The site on this bacterial YdhG-like domain-containing protein posed a problem of mixed chemistry. Tryptophan, methionine and phenylalanine side chains lay among lysines and arginines, so an antibody Fv had to meet nonpolar surface and positive charge within a single footprint. All structures and outcomes described here were computed, and none was measured in an assay.

The target sequence was: MTAKRAPNSATASKNITKRIQELGDWRGETLAWVRQVIHDADPEIQEEWKWMGTPVWSHDGGVCTGESYKQVVKLTFFRGASLQDPRKLFNSSLEGNTRRAIDIRAGEKLNEAAFKKLIRAAVAANSAATRASTSGGRSGRRSPT

The starting design was: VH: EVQLQQSGAELVRPGALVKLSCKASGFTIDESAIHWVKQRPEQGLELIGWIHLERDATIYDPKFQDKASITADTSSNTAYLQLSSLTSEDTAVYYCARLAFLFLDYWGQGTTLTVSS VL: DIKMTQSPSSMSASLGESVTITCKASRDIEDDVSWYQQKPWKSPKTLIYYGNYLDDGVPSRFSGSGSGQDYSLTISSLESDDTATYYCLQDDSALLTFGSGTKLELK

A model of the two together, with the target as the first chain:
Amino acid sequence: MTAKRAPNSATASKNITKRIQELGDWRGETLAWVRQVIHDADPEIQEEWKWMGTPVWSHDGGVCTGESYKQVVKLTFFRGASLQDPRKLFNSSLEGNTRRAIDIRAGEKLNEAAFKKLIRAAVAANSAATRASTSGGRSGRRSPT
Amino acid sequence: EVQLQQSGAELVRPGALVKLSCKASGFTIDESAIHWVKQRPEQGLELIGWIHLERDATIYDPKFQDKASITADTSSNTAYLQLSSLTSEDTAVYYCARLAFLFLDYWGQGTTLTVSS
Amino acid sequence: DIKMTQSPSSMSASLGESVTITCKASRDIEDDVSWYQQKPWKSPKTLIYYGNYLDDGVPSRFSGSGSGQDYSLTISSLESDDTATYYCLQDDSALLTFGSGTKLELK
Repeated sequence: MTAKRAPNSATASKNITKRIQELGDWRGETLAWVRQVIHDADPEIQEEWKWMGTPVWSHDGGVCTGESYKQVVKLTFFRGASLQDPRKLFNSSLEGNTRRAIDIRAGEKLNEAAFKKLIRAAVAANSAATRASTSGGRSGRRSPT
Repeated sequence: EVQLQQSGAELVRPGALVKLSCKASGFTIDESAIHWVKQRPEQGLELIGWIHLERDATIYDPKFQDKASITADTSSNTAYLQLSSLTSEDTAVYYCARLAFLFLDYWGQGTTLTVSS
Repeated sequence: DIKMTQSPSSMSASLGESVTITCKASRDIEDDVSWYQQKPWKSPKTLIYYGNYLDDGVPSRFSGSGSGQDYSLTISSLESDDTATYYCLQDDSALLTFGSGTKLELK
């Protein structure tokens, strides 16, 4: 990761904190927990704030988003279709070729250990894609930063 | 299946007002930002603005601030674009599109508006 | 406002060749770029998002690259069906802006 930017990450982190506070209900609590577990799984994870309201976690490219809707907190994994998911955490966007999502509803809790494994697998997939891109030409570069 | 179904072609006089619709199916319209995009004949794409009901946000490109009004209705799952004081410069195809997961992932089929005296 | 300067405005190429279309943003947009294909009288279709991720159903001969301010769409092994106009879009700000478009014709 170059070109990217500690200052942007610090601003993104403040915005994510503010969004969590503004939600003020179970969705804020869920998003805060998700954020902490992602950080615990990958202390080098970067935070981004996209399109004026979407948290994104990245490491060598996008790992997942954290969107809040009326009935769900939705985590969409950029490479979800290619990840091993033996505990069946993915429960949404199951028809796509690339993305998968985890819809978390009020009162639901993810298995923390399984979620950490999924985050680490997503980071590993990003790193593998980056190596393939640089060695084989530029059909696809490492996802942004 | 996600779809955005737009209203039919319109032929209107200069100075008139028109309201175009964009009906969503396969998702709830209040959970996404619905964008309106203008394309004049043989020209590129330009943003008019967007609405996100859950976030209580409606944003316009400054060029359209006094021309366009974007609304949406959750009971009909439909977004609307109202254009006022029409001139020949408003003759275009108008698209609605959903922004989800960091890009405009689904587009309506477009509505052709012709402003003719 | 973020300006997206897209080039070239038009190009011709032969079947089987590779072409590259570029967009330069007026500031770092942190890979918040997507690419769209539009055929005559049709709505745009998404090809690439977040810099270099293929949307579902898009052939792998389409690829996105770049970072910071400079982004590219590459189409390898051109097919006749690739005749279209291509647009980049930035969504790093609330006011999304498109590039001016690149009209691609197969010889």

Numbering is sequential along each chain. Binder residues carry the prefix VH or VL, and unprefixed residues belong to the target. Initially, VH A33, VH H35, VH W50, VH H52 and VH L99 surrounded the target's W51. VH F101 and VH L102 lay against the surface around F78, while acidic binder residues paired with R27, K50, K70 and R99.

The first trial, VH E54N/VH L102I/VL Y49L, sent predicted binding sharply downward. The original residues had supplied, respectively, a salt bridge to R27, packing against K50 and F78, and contact with F78 and R99 that included a hydrogen bond. The variant could not be placed reliably on the target, so neither its contacts nor the responsible swap could be identified.

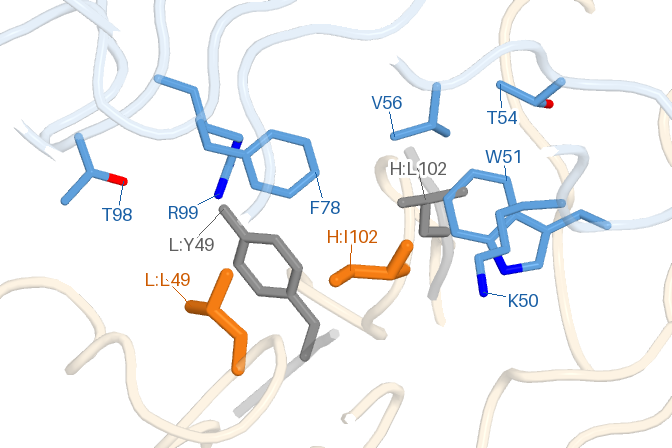
VH L102I and VL Y49L near target K50, F78 and R99, with old side chains in gray, new ones in orange and target residues in blue. In every panel, a dashed line is a polar contact in that particular model; the text counts only contacts that most of the models share.

By the model's reckoning, VH F101L was a weaker binder than the parent sequence. In CDR-H3, the phenylalanine had spanned T65, T76, F78 and R99. Leucine kept the threonines and reached E67 but lost F78 and R99, suggesting that a broad aromatic ring bridged this surface better than a smaller aliphatic group.

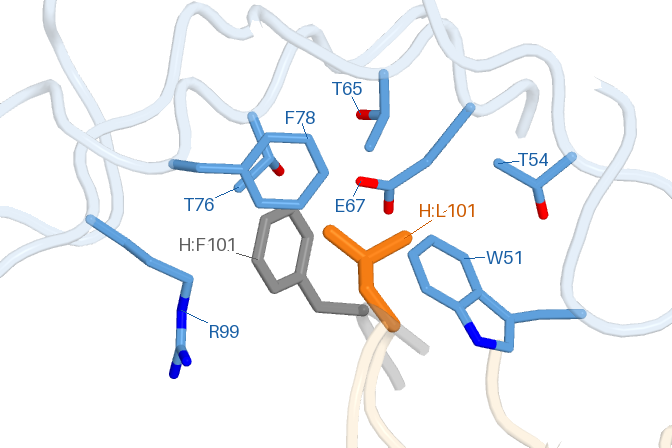
VH F101L with target T65, E67, T76, F78 and R99.

Set against the parent sequence, the neighbouring swap VH L102F was predicted to bind more weakly. Phenylalanine retained leucine's contacts with K50 and F78 and added V56 and T65. These contacts did not explain the decline, although the larger, flatter side chain may have fitted less comfortably.

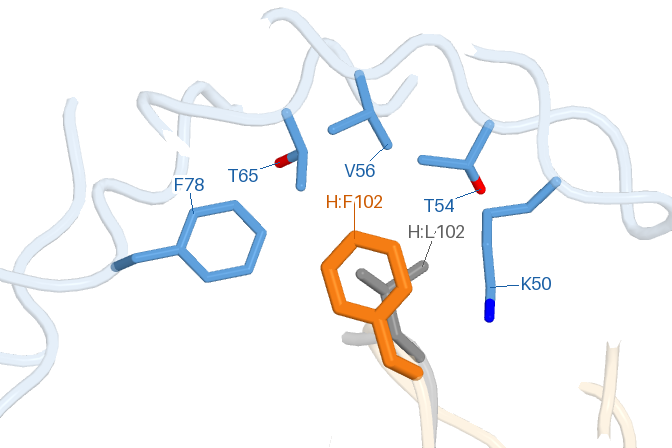
VH L102F with target K50, V56, T65 and F78.

Introducing VH E31M/VH R55Y/VH F101I gave much looser predicted binding. VH E31 had rested against Y69, VH R55 had hydrogen-bonded to the G53 backbone despite lying near the like-charged R19, and VH F101 had covered the patch around T76. No dependable arrangement emerged for the variant. Loss of the ring plausibly contributed, but its share could not be separated.

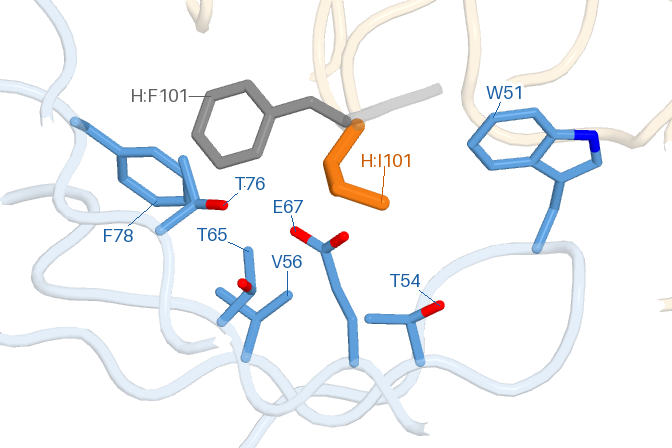
VH F101I with target T65, T76 and F78.

With VL L96D, in CDR-L3, predicted binding moved in neither direction. Leucine had only grazed W51, whereas aspartate formed a hydrogen bond to it; elsewhere, VH R55 lost its packing against G53. The cost of removing water from a carboxylate may have offset the new bond. The swap was not retained.

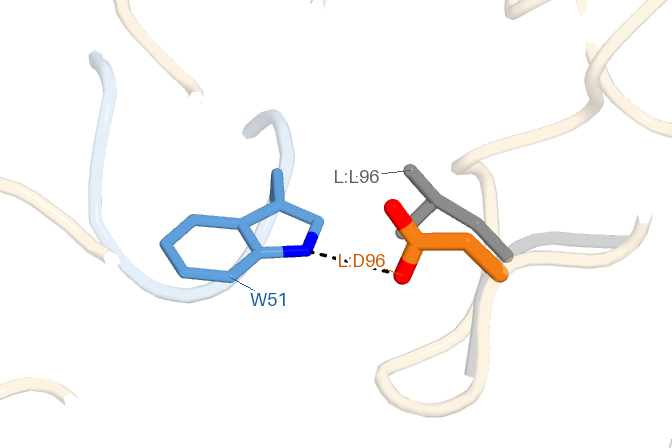
VL L96D beside target W51.

The model judged VH L99N a weaker binder than the parent sequence. Asparagine still touched W51 from CDR-H3, but the Fv shifted, gaining several VL contacts while losing the hydrogen bond from VL Y49 to R99. A polar amide was probably a poorer partner than leucine for the indole ring.

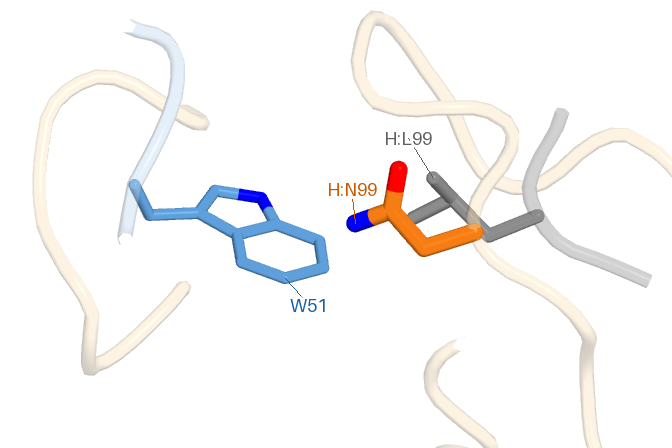
VH L99N beside target W51.

Compared with the parent sequence, VH E54N/VH F101L/VL D28R bound more weakly in the prediction. VH N54 gave up the R27 salt bridge and merely brushed K70, VH L101 contacted only T76 and R99, and VL position 28 had no consistent partner before or after. The binder also shifted. The decline agreed with that of VH F101L alone, leaving the other swaps' effects unresolved.

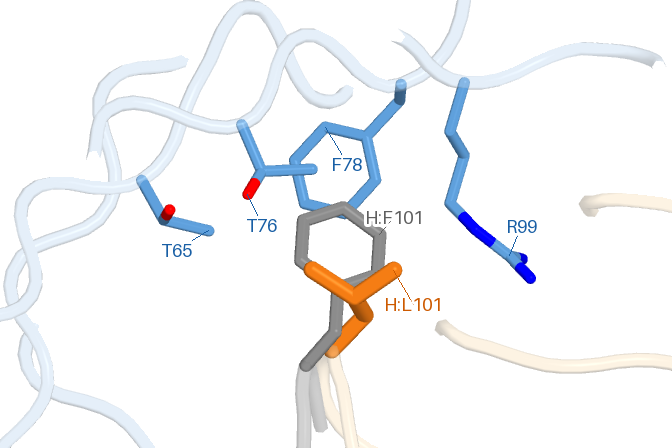
VH F101L with target T65, T76, F78 and R99.

Introducing the framework swap VL Y49F left predicted binding steady. Phenylalanine preserved the packing against F78 and R99 but could not form tyrosine's hydrogen bond to R99. The hydroxyl therefore appeared dispensable while the ring remained. The starting design continued as the parent sequence.

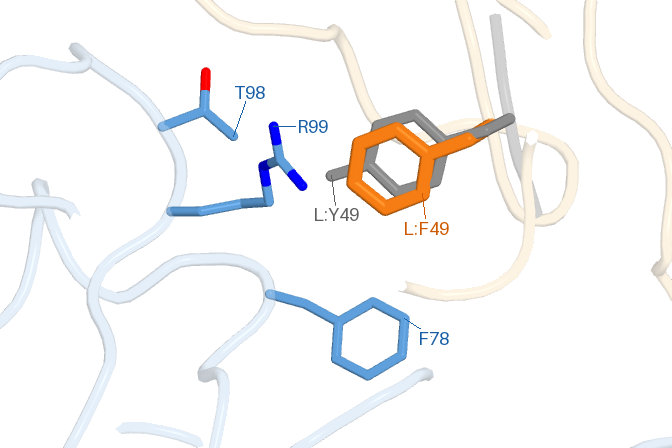
VL Y49F with target F78, T98 and R99.

For VH T28D, the direction of predicted binding was upward. Neither threonine nor aspartate made a persistent target contact from this CDR-H1 position, although nearby VH E31 gained packing against K70. Extra negative charge may have drawn the loop toward that lysine, but the evidence was indirect. This variant became the parent sequence.

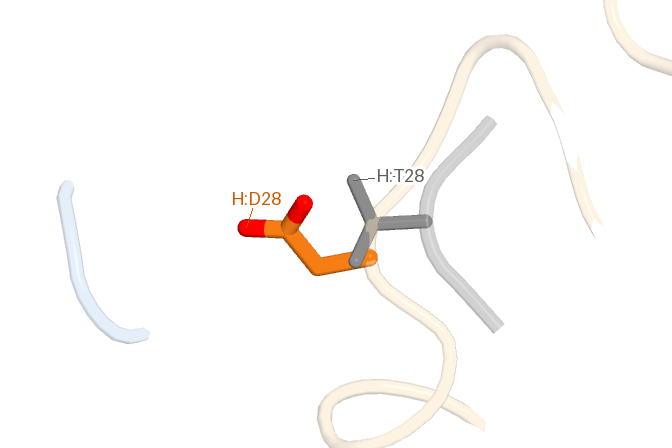
VH T28D, with no target residue close enough to be drawn.

By the model's estimate, VL Y50E was a weaker binder than the new parent sequence. The CDR-L2 tyrosine had hydrogen-bonded to E48 and lain against K50 and F78. Glutamate still touched F78 and formed a salt bridge with K50, but the E48 bond disappeared, the Fv moved, and VL D56 lost its hydrogen bonds to T98. An acid probably suited the neighbourhood of E48 less well than an aromatic hydrogen-bond donor.

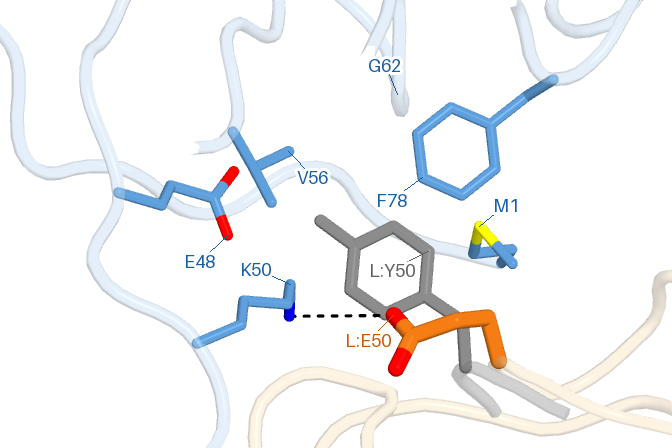
VL Y50E with target E48, K50 and F78.

Against the parent sequence, VH E31D/VL D31N/VL D91T was predicted to bind more tightly. The shorter VH D31 kept the contacts with Y69 and K70, including a hydrogen bond to the K70 backbone. VL N31 relinquished a salt bridge to R142, and VL T91 touched W51 more lightly than aspartate had. Elsewhere, VH D28 settled against K70 and the VL S93 backbone bonded to W51. A closer CDR-H1 fit or less charge beside the tryptophan could have helped, but no swap was tested alone. All three were carried forward.

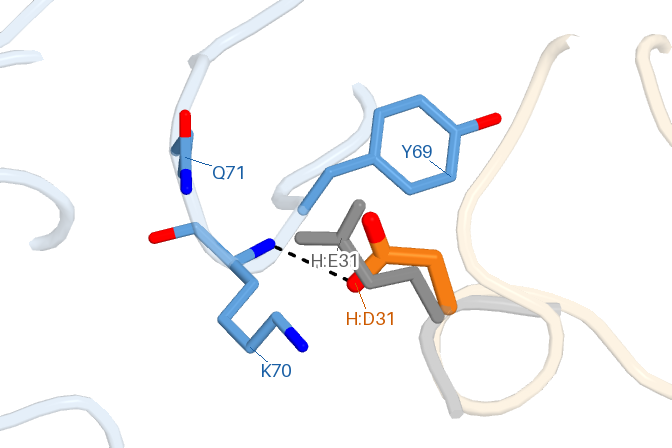
VH E31D with target Y69, K70 and Q71.

Introducing VH E54Q/VL Y50K/VL L54V loosened predicted binding. VH position 54 exchanged a salt bridge, by then with R19, for a hydrogen bond to R27, and VL position 54 remained in marginal contact with T98. The new VL lysine kept F78 but lost the E48 bond and sat near the target's K50. Repulsion there was a plausible cause, though the lost salt bridge could also have mattered.

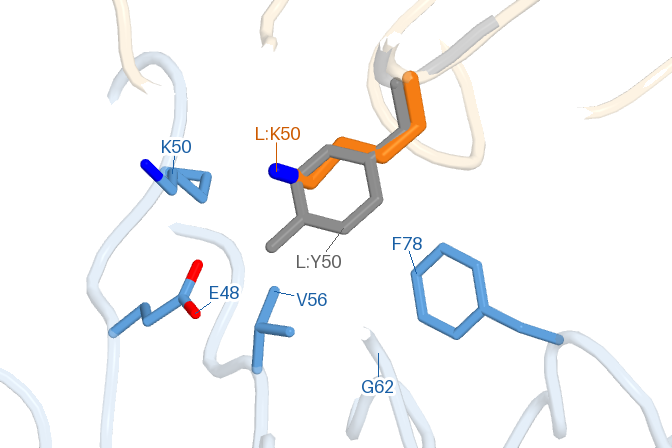
VL Y50K with target E48, K50 and F78.

With VH A33I/VH W50I/VH L102Q, predicted binding fell steeply. Neither isoleucine maintained its predecessor's contact with W51, although VH I50 still reached M52. VH L102 had covered K50, T54, V56 and F78 in the parent sequence, and glutamine retained only K50. The salt bridge from VH D28 to K70 also vanished. Two nonpolar patches were thus disturbed together, obscuring the cost of each.

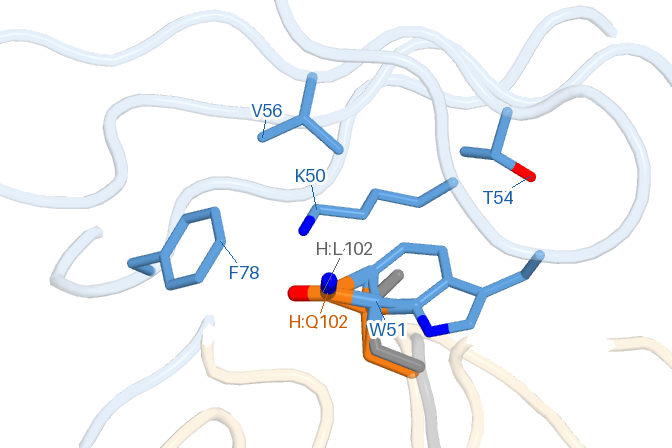
VH L102Q with target K50, T54, V56 and F78.

The model rated VH L102Q alone a far weaker binder than the parent sequence. Glutamine left leucine's partners to pack against and hydrogen-bond with W51. The Fv shifted, and VH A33, VH H35 and VH W50 all lost that tryptophan. Taken with the phenylalanine result, this suggested that the position needed a nonpolar side chain of leucine's size and shape to seat the surrounding interface.

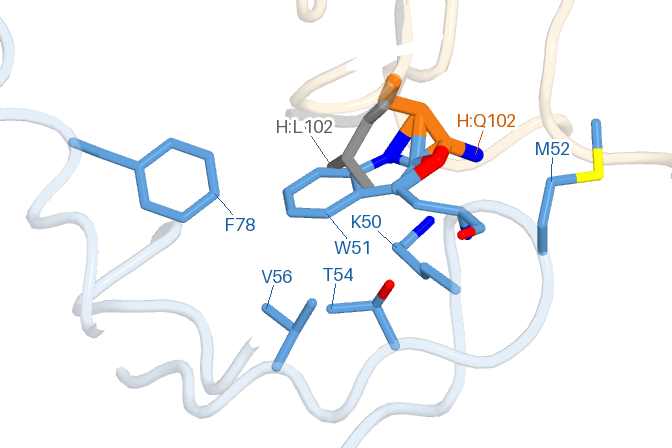
VH L102Q with target K50, W51, T54, V56 and F78.

VL D32S and the parent sequence were predicted to bind about equally. In CDR-L1, serine replaced the salt bridge to K50 with a hydrogen bond and stayed packed against it. The VL I29 backbone also bonded to K50, while VL D56 lost its bonds to T98. Neutral partners apparently compensated for the missing charge, and the swap was not adopted.

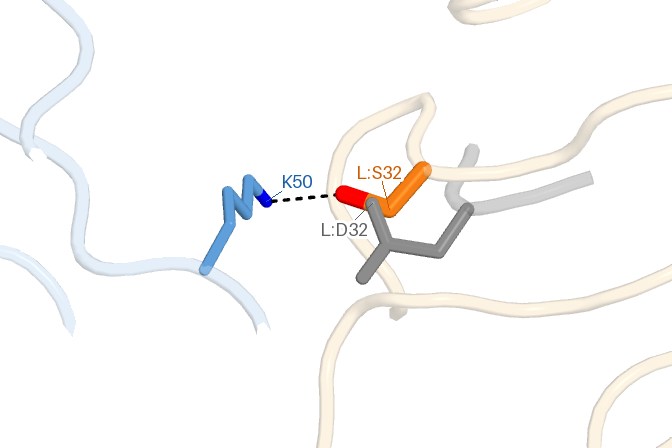
VL D32S beside target K50.

The best design overall carried VH T28D/VH E31D/VL D31N/VL D91T. It was predicted to bind far better than the starting design, and its interface was modelled with confidence.

Its sequence was: VH: EVQLQQSGAELVRPGALVKLSCKASGFDIDDSAIHWVKQRPEQGLELIGWIHLERDATIYDPKFQDKASITADTSSNTAYLQLSSLTSEDTAVYYCARLAFLFLDYWGQGTTLTVSS VL: DIKMTQSPSSMSASLGESVTITCKASRDIENDVSWYQQKPWKSPKTLIYYGNYLDDGVPSRFSGSGSGQDYSLTISSLESDDTATYYCLQTDSALLTFGSGTKLELK

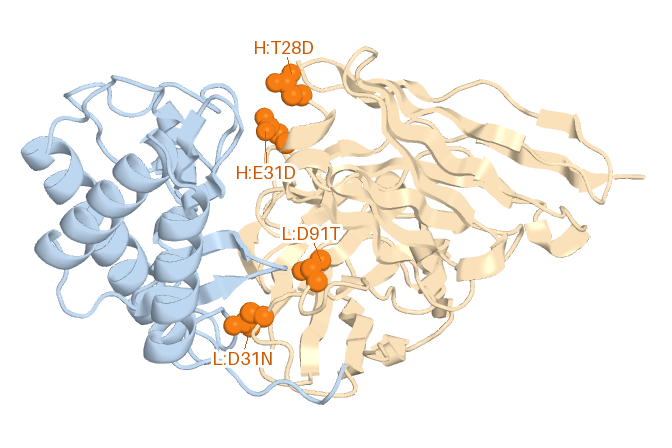
The final complex, with the target in pale blue, the binder in pale orange and side chains that differ from the start as orange spheres.

For this target, the predictions favoured a closely fitted nonpolar centre bordered by acids. At the centre, they preferred phenylalanine at VH 101 against T76 and R99, leucine at VH 102 against K50, T54, V56 and F78, and leucine at VH 99 against W51. VH A33 and VH W50 also lined W51, though neither was tested separately. VL 49 accepted either tyrosine or phenylalanine, while VL 50 fared best as a tyrosine reaching both E48 and F78.

At the border, the favoured arrangement placed aspartates at VH 28, 30 and 31 around K70, other acids beside R99, and an acid or small hydrogen-bonding residue at VL 32 beside K50. The predictions argued against polar amides at VH 99 and VH 102, a smaller aliphatic residue at VH 101, an aromatic ring at VH 102 and charge at VL 50. They did not reward a new hydrogen bond or salt bridge that came at the expense of this central fit.